A minibinder against the TnpV protein

An arginine projects from a helix of the TnpV protein of Actinomycetes, offering a partner both a positive charge and a long side chain to lie against. The starting design, a 76-residue minibinder with two helices, meets it with acidic, amide and aromatic groups. All structures and outcomes here are computed, so every statement about binding rests on prediction and none on measurement.

Target sequence: MQSGHTVRTTRGTGMAQLSRHGRLAKQYWETYRPQALEELGTPEEQQDHFVGLDMRVTERIGSLADQMLLDVPMQERAAARNAVRAQARELVYDQEVFLPKEPGTEDREM

Starting binder: MRRRRSPRSARLRRRYARILRTARRLDRIKNRLRRILRANIEPYSAFAQGIVRILHAIDDYQDALYAILAELNRQI

Here is the predicted structure of the unmutated complex.
């Protein structure tokens, strides 16, 4: 397979390929984890990684938020739902997106 | 005891219940979409990416519905 040029000629579909979590994760790795990003492989393999990550993060946020809401009295769950989902998102991001920064990258700005 | 069931309060409770049922139905739709994603072995496909975009749109819509529910609850 001619690895790069066929994939690169379809660059116009990039907006459809990544949603919010995948875009954030890719930007974070480009800034703070460039060696890990390169080790993923070709640009196509990198994009595939972040598409898959977005799907996993989306599912985990929902699942964790549902579990956390079970600790909320039933009559209060609707009022608490948005705050609980925001908290679940931050917990999942800390585990799946904001991985340890590589040495020498810590002072960079996204 | 001052809490009576007024016609306005009854209308607000019915509206609250209707919106809540809509928001919960969206949870079931999201679960079906997630099952479709888990069955799909092509994670970078346009199909899979479209499903993820739909899931995000549903999340945004639910956030708005729950904000409305919080406001209605303050009025009841």
């Amino acid at each position: 397979m001619q690895s790069g040029h066929t994939v690169r000629t379809t660059r116009g579909t990039g907006m459809a390929q990544l949603s919010r979590h995948g875009r954030l994760a890719k930007q974070y790795w480009e800034t703070y984890r460039p060696q890990a990003l390169e080790e993923l492989g070709t640009p196509e393999e990198q994009q595939d990684h972040f598409v898959g990550l977005d799907m996993r993060v989306t599912e985990r946020i929902g699942s964790l938020a549902d579990q956390m809401l079970l600790d909320v009295p039933m009559q209060e769950r609707a009022a608490a739902r948005n705050a609980v989902r925001a908290q679940a998102r931050e917990l999942v991001y800390d585990q799946e997106v904001f991985l340890p920064k590589e040495p020498g990258t810590e002072d960079r700005e996204m | 005891m001052r809490r009576r069931r007024s016609p306005r309060s009854a209308r607000l409770r019915r509206r609250y219940a209707r919106i809540l049922r809509t928001a919960r139905r969206l949870d079931r739709i999201k679960n079906r979409l997630r099952r479709i994603l888990r069955a799909n072995i092509e994670p970078y496909s346009a199909f899979a990416q479209g499903i993820v975009r739909i899931l995000h749109a549903i999340d945004d819509y639910q956030d708005a519905l729950y904000a409305i529910l919080a406001e209605l609850n303050r009025q009841i």

That arginine is target R81, met by Q62, D63 and Y66 on the binder's second helix. On the same helix, D59 pairs with target R85 and D60 with target R20. Each round makes replacements in the template, the best design so far. Residues belong to the binder unless assigned to the target.

Round 1 makes Y16Q+P43A+Q62H+D63K. Y16 and P43 only graze the target, whereas Q62 hydrogen-bonds to target R81 and D63 forms a salt bridge with it. The variant ranks far worse and cannot be placed reliably. A lysine facing an arginine probably brings repulsion, though its effect is not isolated.

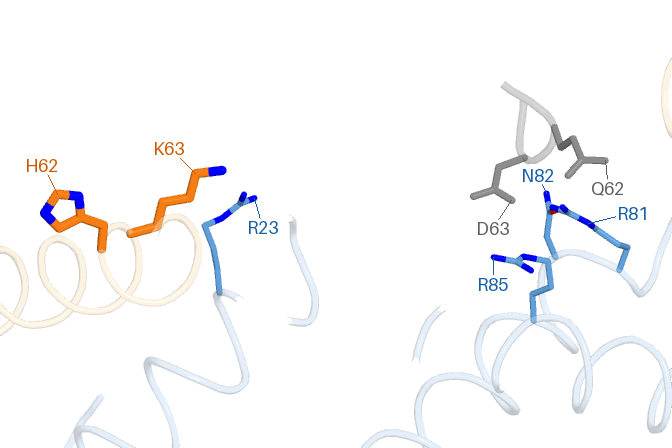
D63K and Q62H overlaid on the template's pose near target R81, N82 and R85, with old side chains gray, new ones orange and target residues blue. Each close-up shows one of several predicted models, with close polar atoms joined by dashes; some don't hold up in repeat predictions, and the text doesn't count them.

Round 2 tries R2N+Y44G+V52L+N73Q. Y44, in the loop between the helices, rests on target D48, and V52 on target M55, while R2 and N73 have no lasting partners. This set is expected to enhance affinity greatly and becomes the template. L52 spans target M55 and T58, and G44 and Q73 make only light contact. The longer leucine may fill the space better, and glycine may relax the loop, but neither can be credited alone.

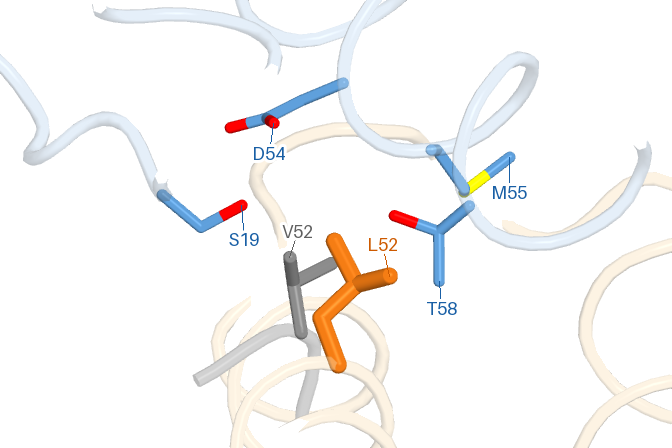
V52L beside target D54, M55 and T58.

In round 3, Y16K+D59H alters a tyrosine that brushes target A78 and the aspartate paired with target R85. The design ranks worse. The binder shifts, and H59 hydrogen-bonds to target R81 and R85. A largely neutral histidine is probably an incomplete substitute for a negative charge there.

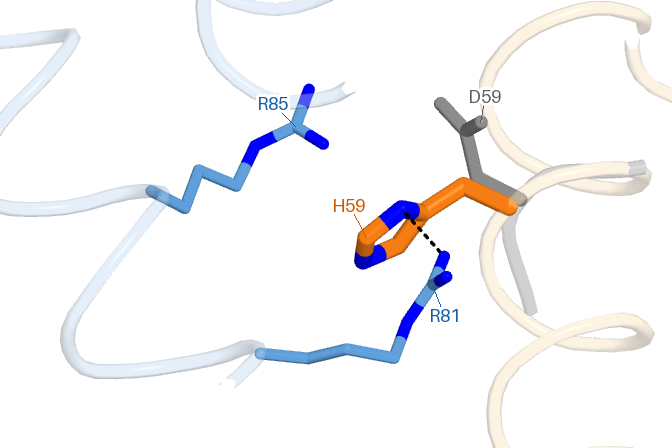
D59H with target R81 and R85, the old binder overlaid on the new pose.

Round 4 introduces R34S+Y66A. R34, on the first helix, lies against target E59 and G62 and pairs with target D66; the binder's Y66 covers target A78 and R81. The pair is expected to reduce affinity sharply, and no dependable complex emerges. Both new side chains are likely too short to preserve those contacts.

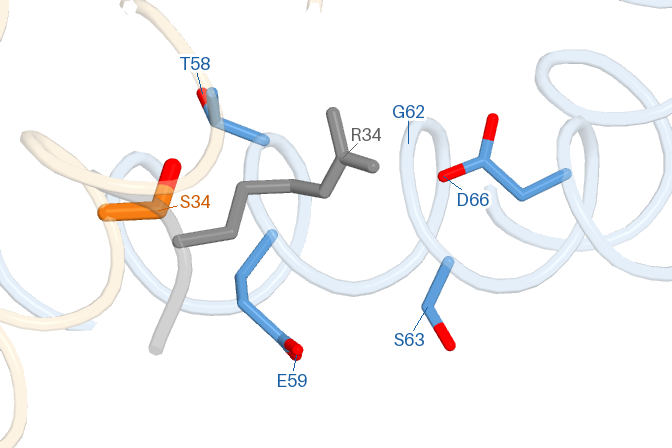
R34S near target E59, G62 and D66.

Round 5 combines N31K+R38N+D59W+A67Q. R38 forms a salt bridge with target E59, as D59 does with target R85, while N31 and A67 are peripheral. The result ranks far worse. In a shifted pose, W59 lies against target A65, L69, R81 and R85, but both salt bridges are gone. The added packing apparently fails to make up for them.

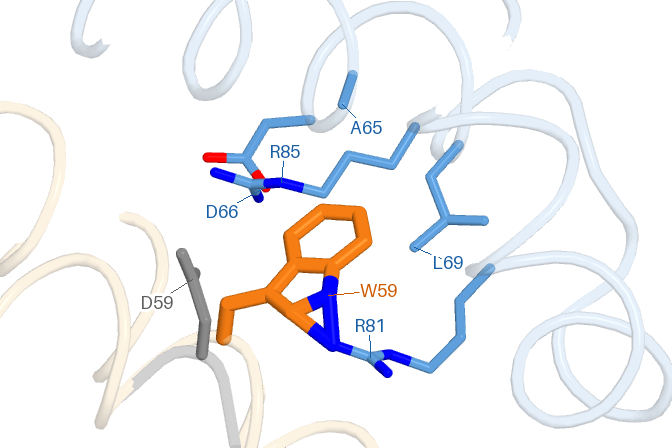
D59W among target A65, L69, R81 and R85, the old binder overlaid on the new pose.

Round 6 makes A48F+D60W+D63Q+Y66Q. A48 skims target M55, the aspartates pair with target R20 and R81, and Y66 rests on target A78 and R81. A large reduction in affinity is expected, with no trustworthy pose. Removing acids and the tyrosine ring together plausibly leaves the target's arginines poorly matched.

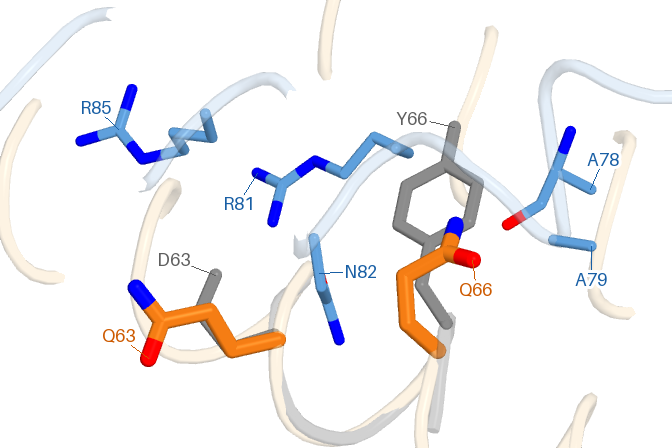
D63Q and Y66Q overlaid on the template's pose near target A78, R81 and N82.

Round 7 tests E42R+Q49I. E42 in the loop has no regular partner, and Q49, early in the second helix, just reaches target A16 and Q17. The variant ranks better and is carried forward as the template. I49 nestles against target A16, Q17 and V51, while R42 grazes target E44. G44 gains a backbone hydrogen bond to target D48 and R53 bonds to the backbone of target Q17, although R34 loses its bridge to target D66. Nonpolar packing may seat this end of the helix, and the charge reversal may suit the acidic surface nearby.

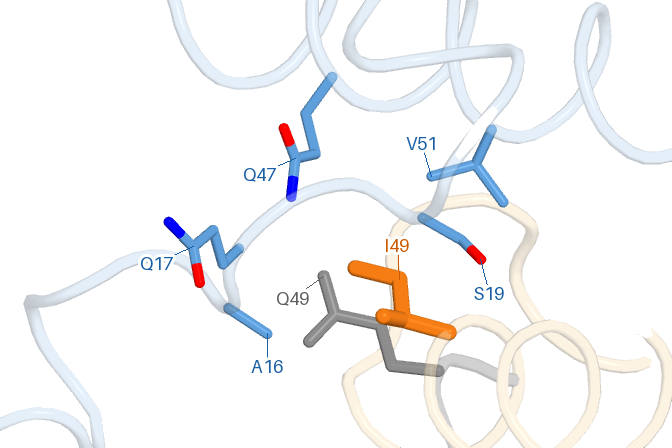
Q49I with target A16, Q17 and V51, the old binder overlaid on the new pose.

In round 8, I49L+Y66E changes that isoleucine, lying on target A16, Q17 and V51, and the tyrosine over target A78 and R81. The design ranks far worse, and its placement is uncertain. Glutamate could in principle pair with the arginine, so the result hints that ring packing matters more here, although the leucine may contribute.

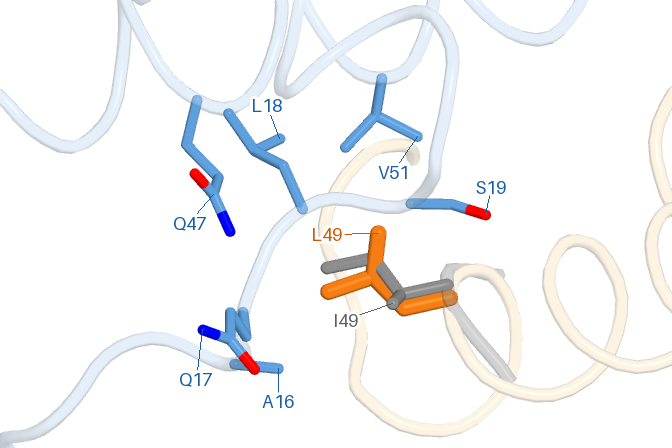
I49L overlaid on the template's pose near target A16, Q17 and V51.

Round 9 brings A48G+Q62I. A48 lightly meets target V51, and Q62 hydrogen-bonds to target R81. These replacements are expected to reduce affinity. G48 loses contact, and I62 only brushes the arginine. Isoleucine's side chain cannot accept a hydrogen bond and glycine tends to loosen helices, so either could be responsible.

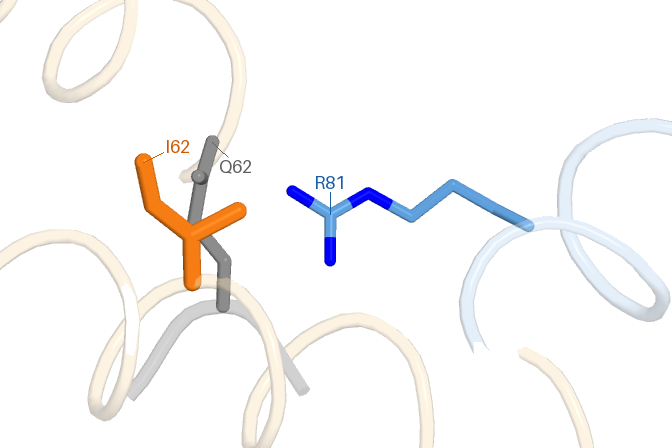
Q62I beside target R81.

Round 10 applies D59N+L69N to the aspartate paired with target R85 and a leucine at the edge of target A78. It ranks far worse, without a credible pose. Asparagine keeps roughly the shape of aspartate but lacks its charge, which suggests that the charge matters; the new asparagines could also weaken the helix.

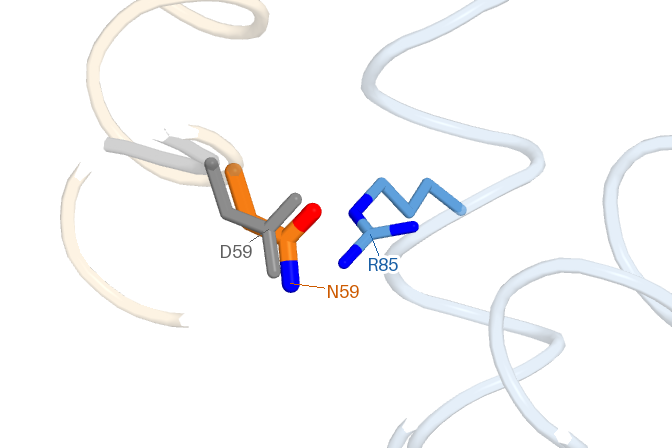
D59N overlaid on the template's pose beside target R85.

Round 11 makes R53K+Y66D. R53 lies along target Q17 and bonds to its backbone, while Y66 covers target A78 and R81. Predicted affinity is greatly reduced, and no clear arrangement is found. Aspartate offers little of a ring's surface, and lysine may not reproduce arginine's hydrogen-bonding geometry.

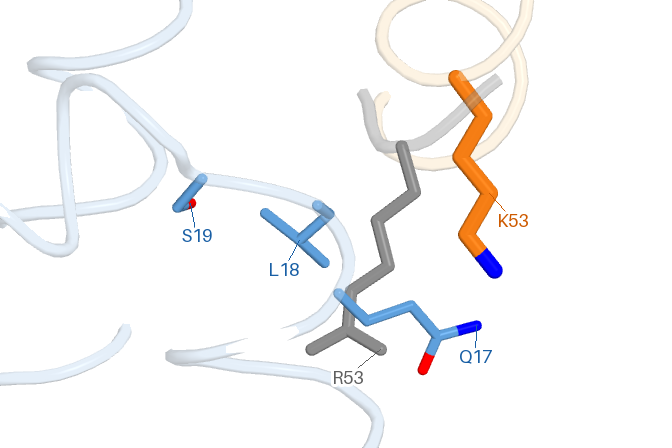
R53K near target Q17, L18 and S19.

Round 12 tries R42H+P43A+I49D+D63E. R42 and P43 make glancing contacts, I49 sits on target A16, Q17 and V51, and D63 engages target R81 and N82. The ranking is essentially unchanged, and the template stays. D49 meets target Q17 and L18 and hydrogen-bonds to the backbone of target S19. E63 keeps the backbone hydrogen bond with target N82 but loses the salt bridge. New polar contacts may offset the losses.

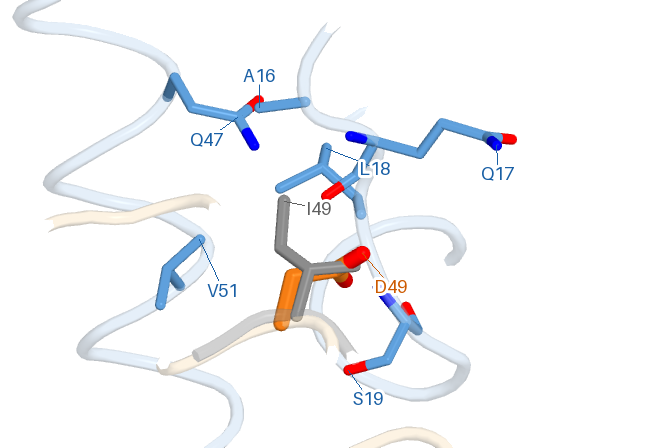
D49 of the I49D replacement beside target Q17, L18 and S19.

Round 13 combines P43L+H56F+D60K+D63S. P43 is marginal, H56 hydrogen-bonds to target S19 and D54, and the aspartates pair with target R20 and R81. The combination ranks far worse and yields no reliable complex. Phenylalanine cannot make histidine's hydrogen bonds, and K60 would face a positive charge, both plausible causes.

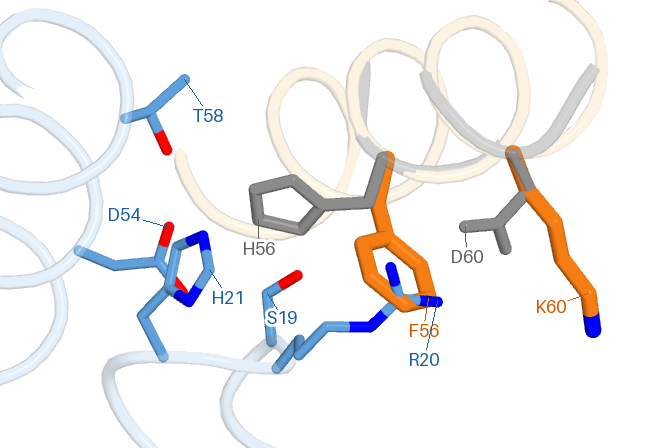
H56F and D60K overlaid on the template's pose near target S19, R20 and D54.

In round 14, L52W+R53Y replaces the leucine on target D54 and M55 and the arginine bonded to target Q17. This is expected to reduce affinity substantially. W52 still lies on target M55 and T58, but Y53 merely grazes target L18, and both I49 and H56 lose some packing. The bulky rings may disturb the fit of their neighbors.

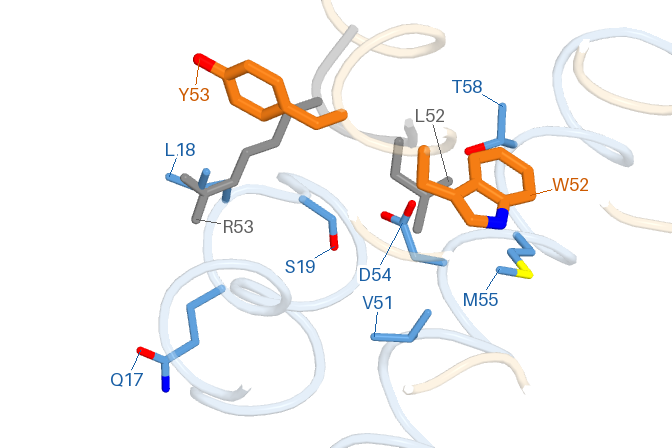
L52W and R53Y with target Q17, L18, M55 and T58.

Round 15 introduces P43K+L52V+D60Q+Y66W. P43 skims target D48 and V51, L52 rests on target D54 and M55, D60 pairs with target R20, and Y66 covers target A78 and R81. The variant ranks far worse, with its position unresolved. The smaller valine, the missing charge and the larger ring could each play a part.

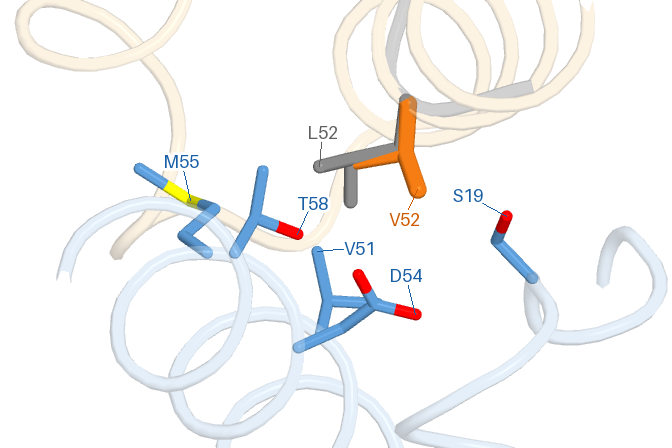
L52V overlaid on the template's pose near target D54, M55 and T58.

Round 16 tests Y16L+I49M+D63G+A67L. Y16 and A67 touch the target lightly, I49 sits on target A16, Q17 and V51, and D63 engages target R81 and N82. The design ranks worse. It adopts a different pose, with L67 against target A78, M49 out of steady contact and G63 scarcely reaching target R81. Losing contacts at separate points along the helix may allow this rearrangement.

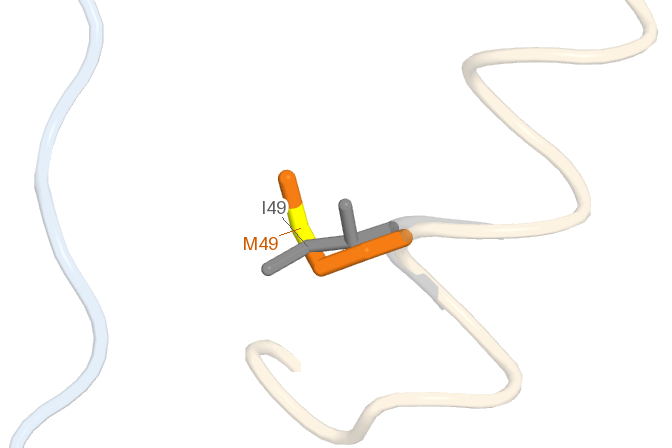
I49M, with the old binder overlaid on the new pose.

Round 17 makes D59S+Y66Q, at the aspartate paired with target R85 and the ring over target A78 and R81. The pair is expected to reduce affinity greatly, and no convincing pose results. Neutral polar side chains probably stand in for neither the charge nor the aromatic surface.

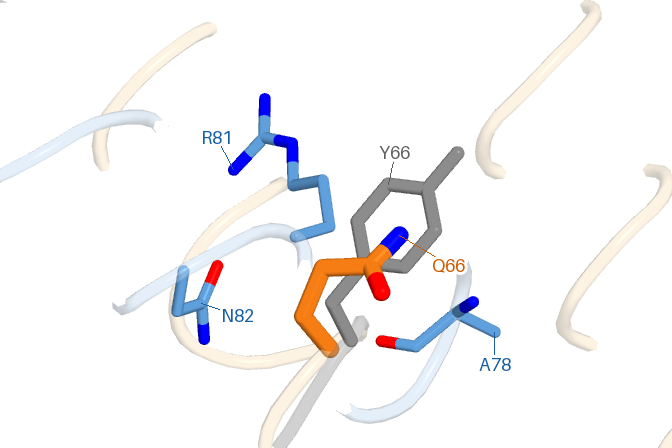
Y66Q overlaid on the template's pose near target A78, R81 and N82.

The best design is the template from round 7. It carries R2N+E42R+Y44G+Q49I+V52L+N73Q, ranks far better than the start and has a confidently predicted interface.

Final binder: MNRRRSPRSARLRRRYARILRTARRLDRIKNRLRRILRANIRPGSAFAIGILRILHAIDDYQDALYAILAELQRQI

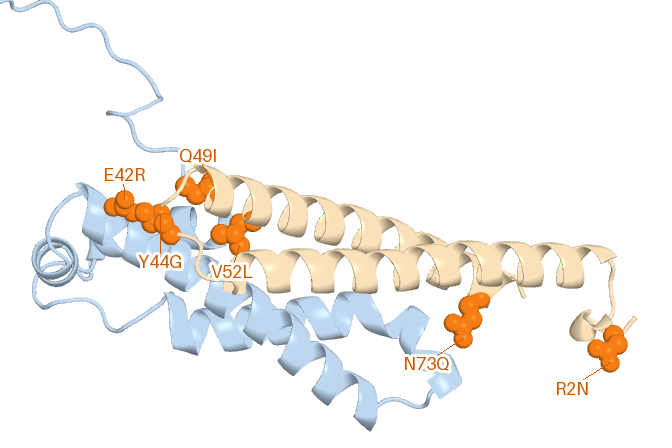
The final complex, with the target pale blue, the binder pale orange and side chains that differ from the start as orange spheres.

The predictions favor a binder whose second helix answers the target's arginines with acids: D59 for target R85, D60 for target R20 and D63 for target R81, with glutamate tolerated at 63 in one combination. They also favor tyrosine at 66 over target A78 and R81, and hydrogen-bonding side chains at R53, H56 and Q62. Toward the loop, they prefer a medium-sized nonpolar L52 against target M55, together with G44 and I49, although an aspartate at 49 can find alternative contacts.

Because replacements always come in groups, these preferences are inferences. The most consistent warnings are against replacing Y66, which always accompanies the loss of a reliable pose, and against neutralizing D59. The predictions also disfavor lysine at 60 or 63, opposite the target's arginines, and bulky aromatics placed together at 52 and 53.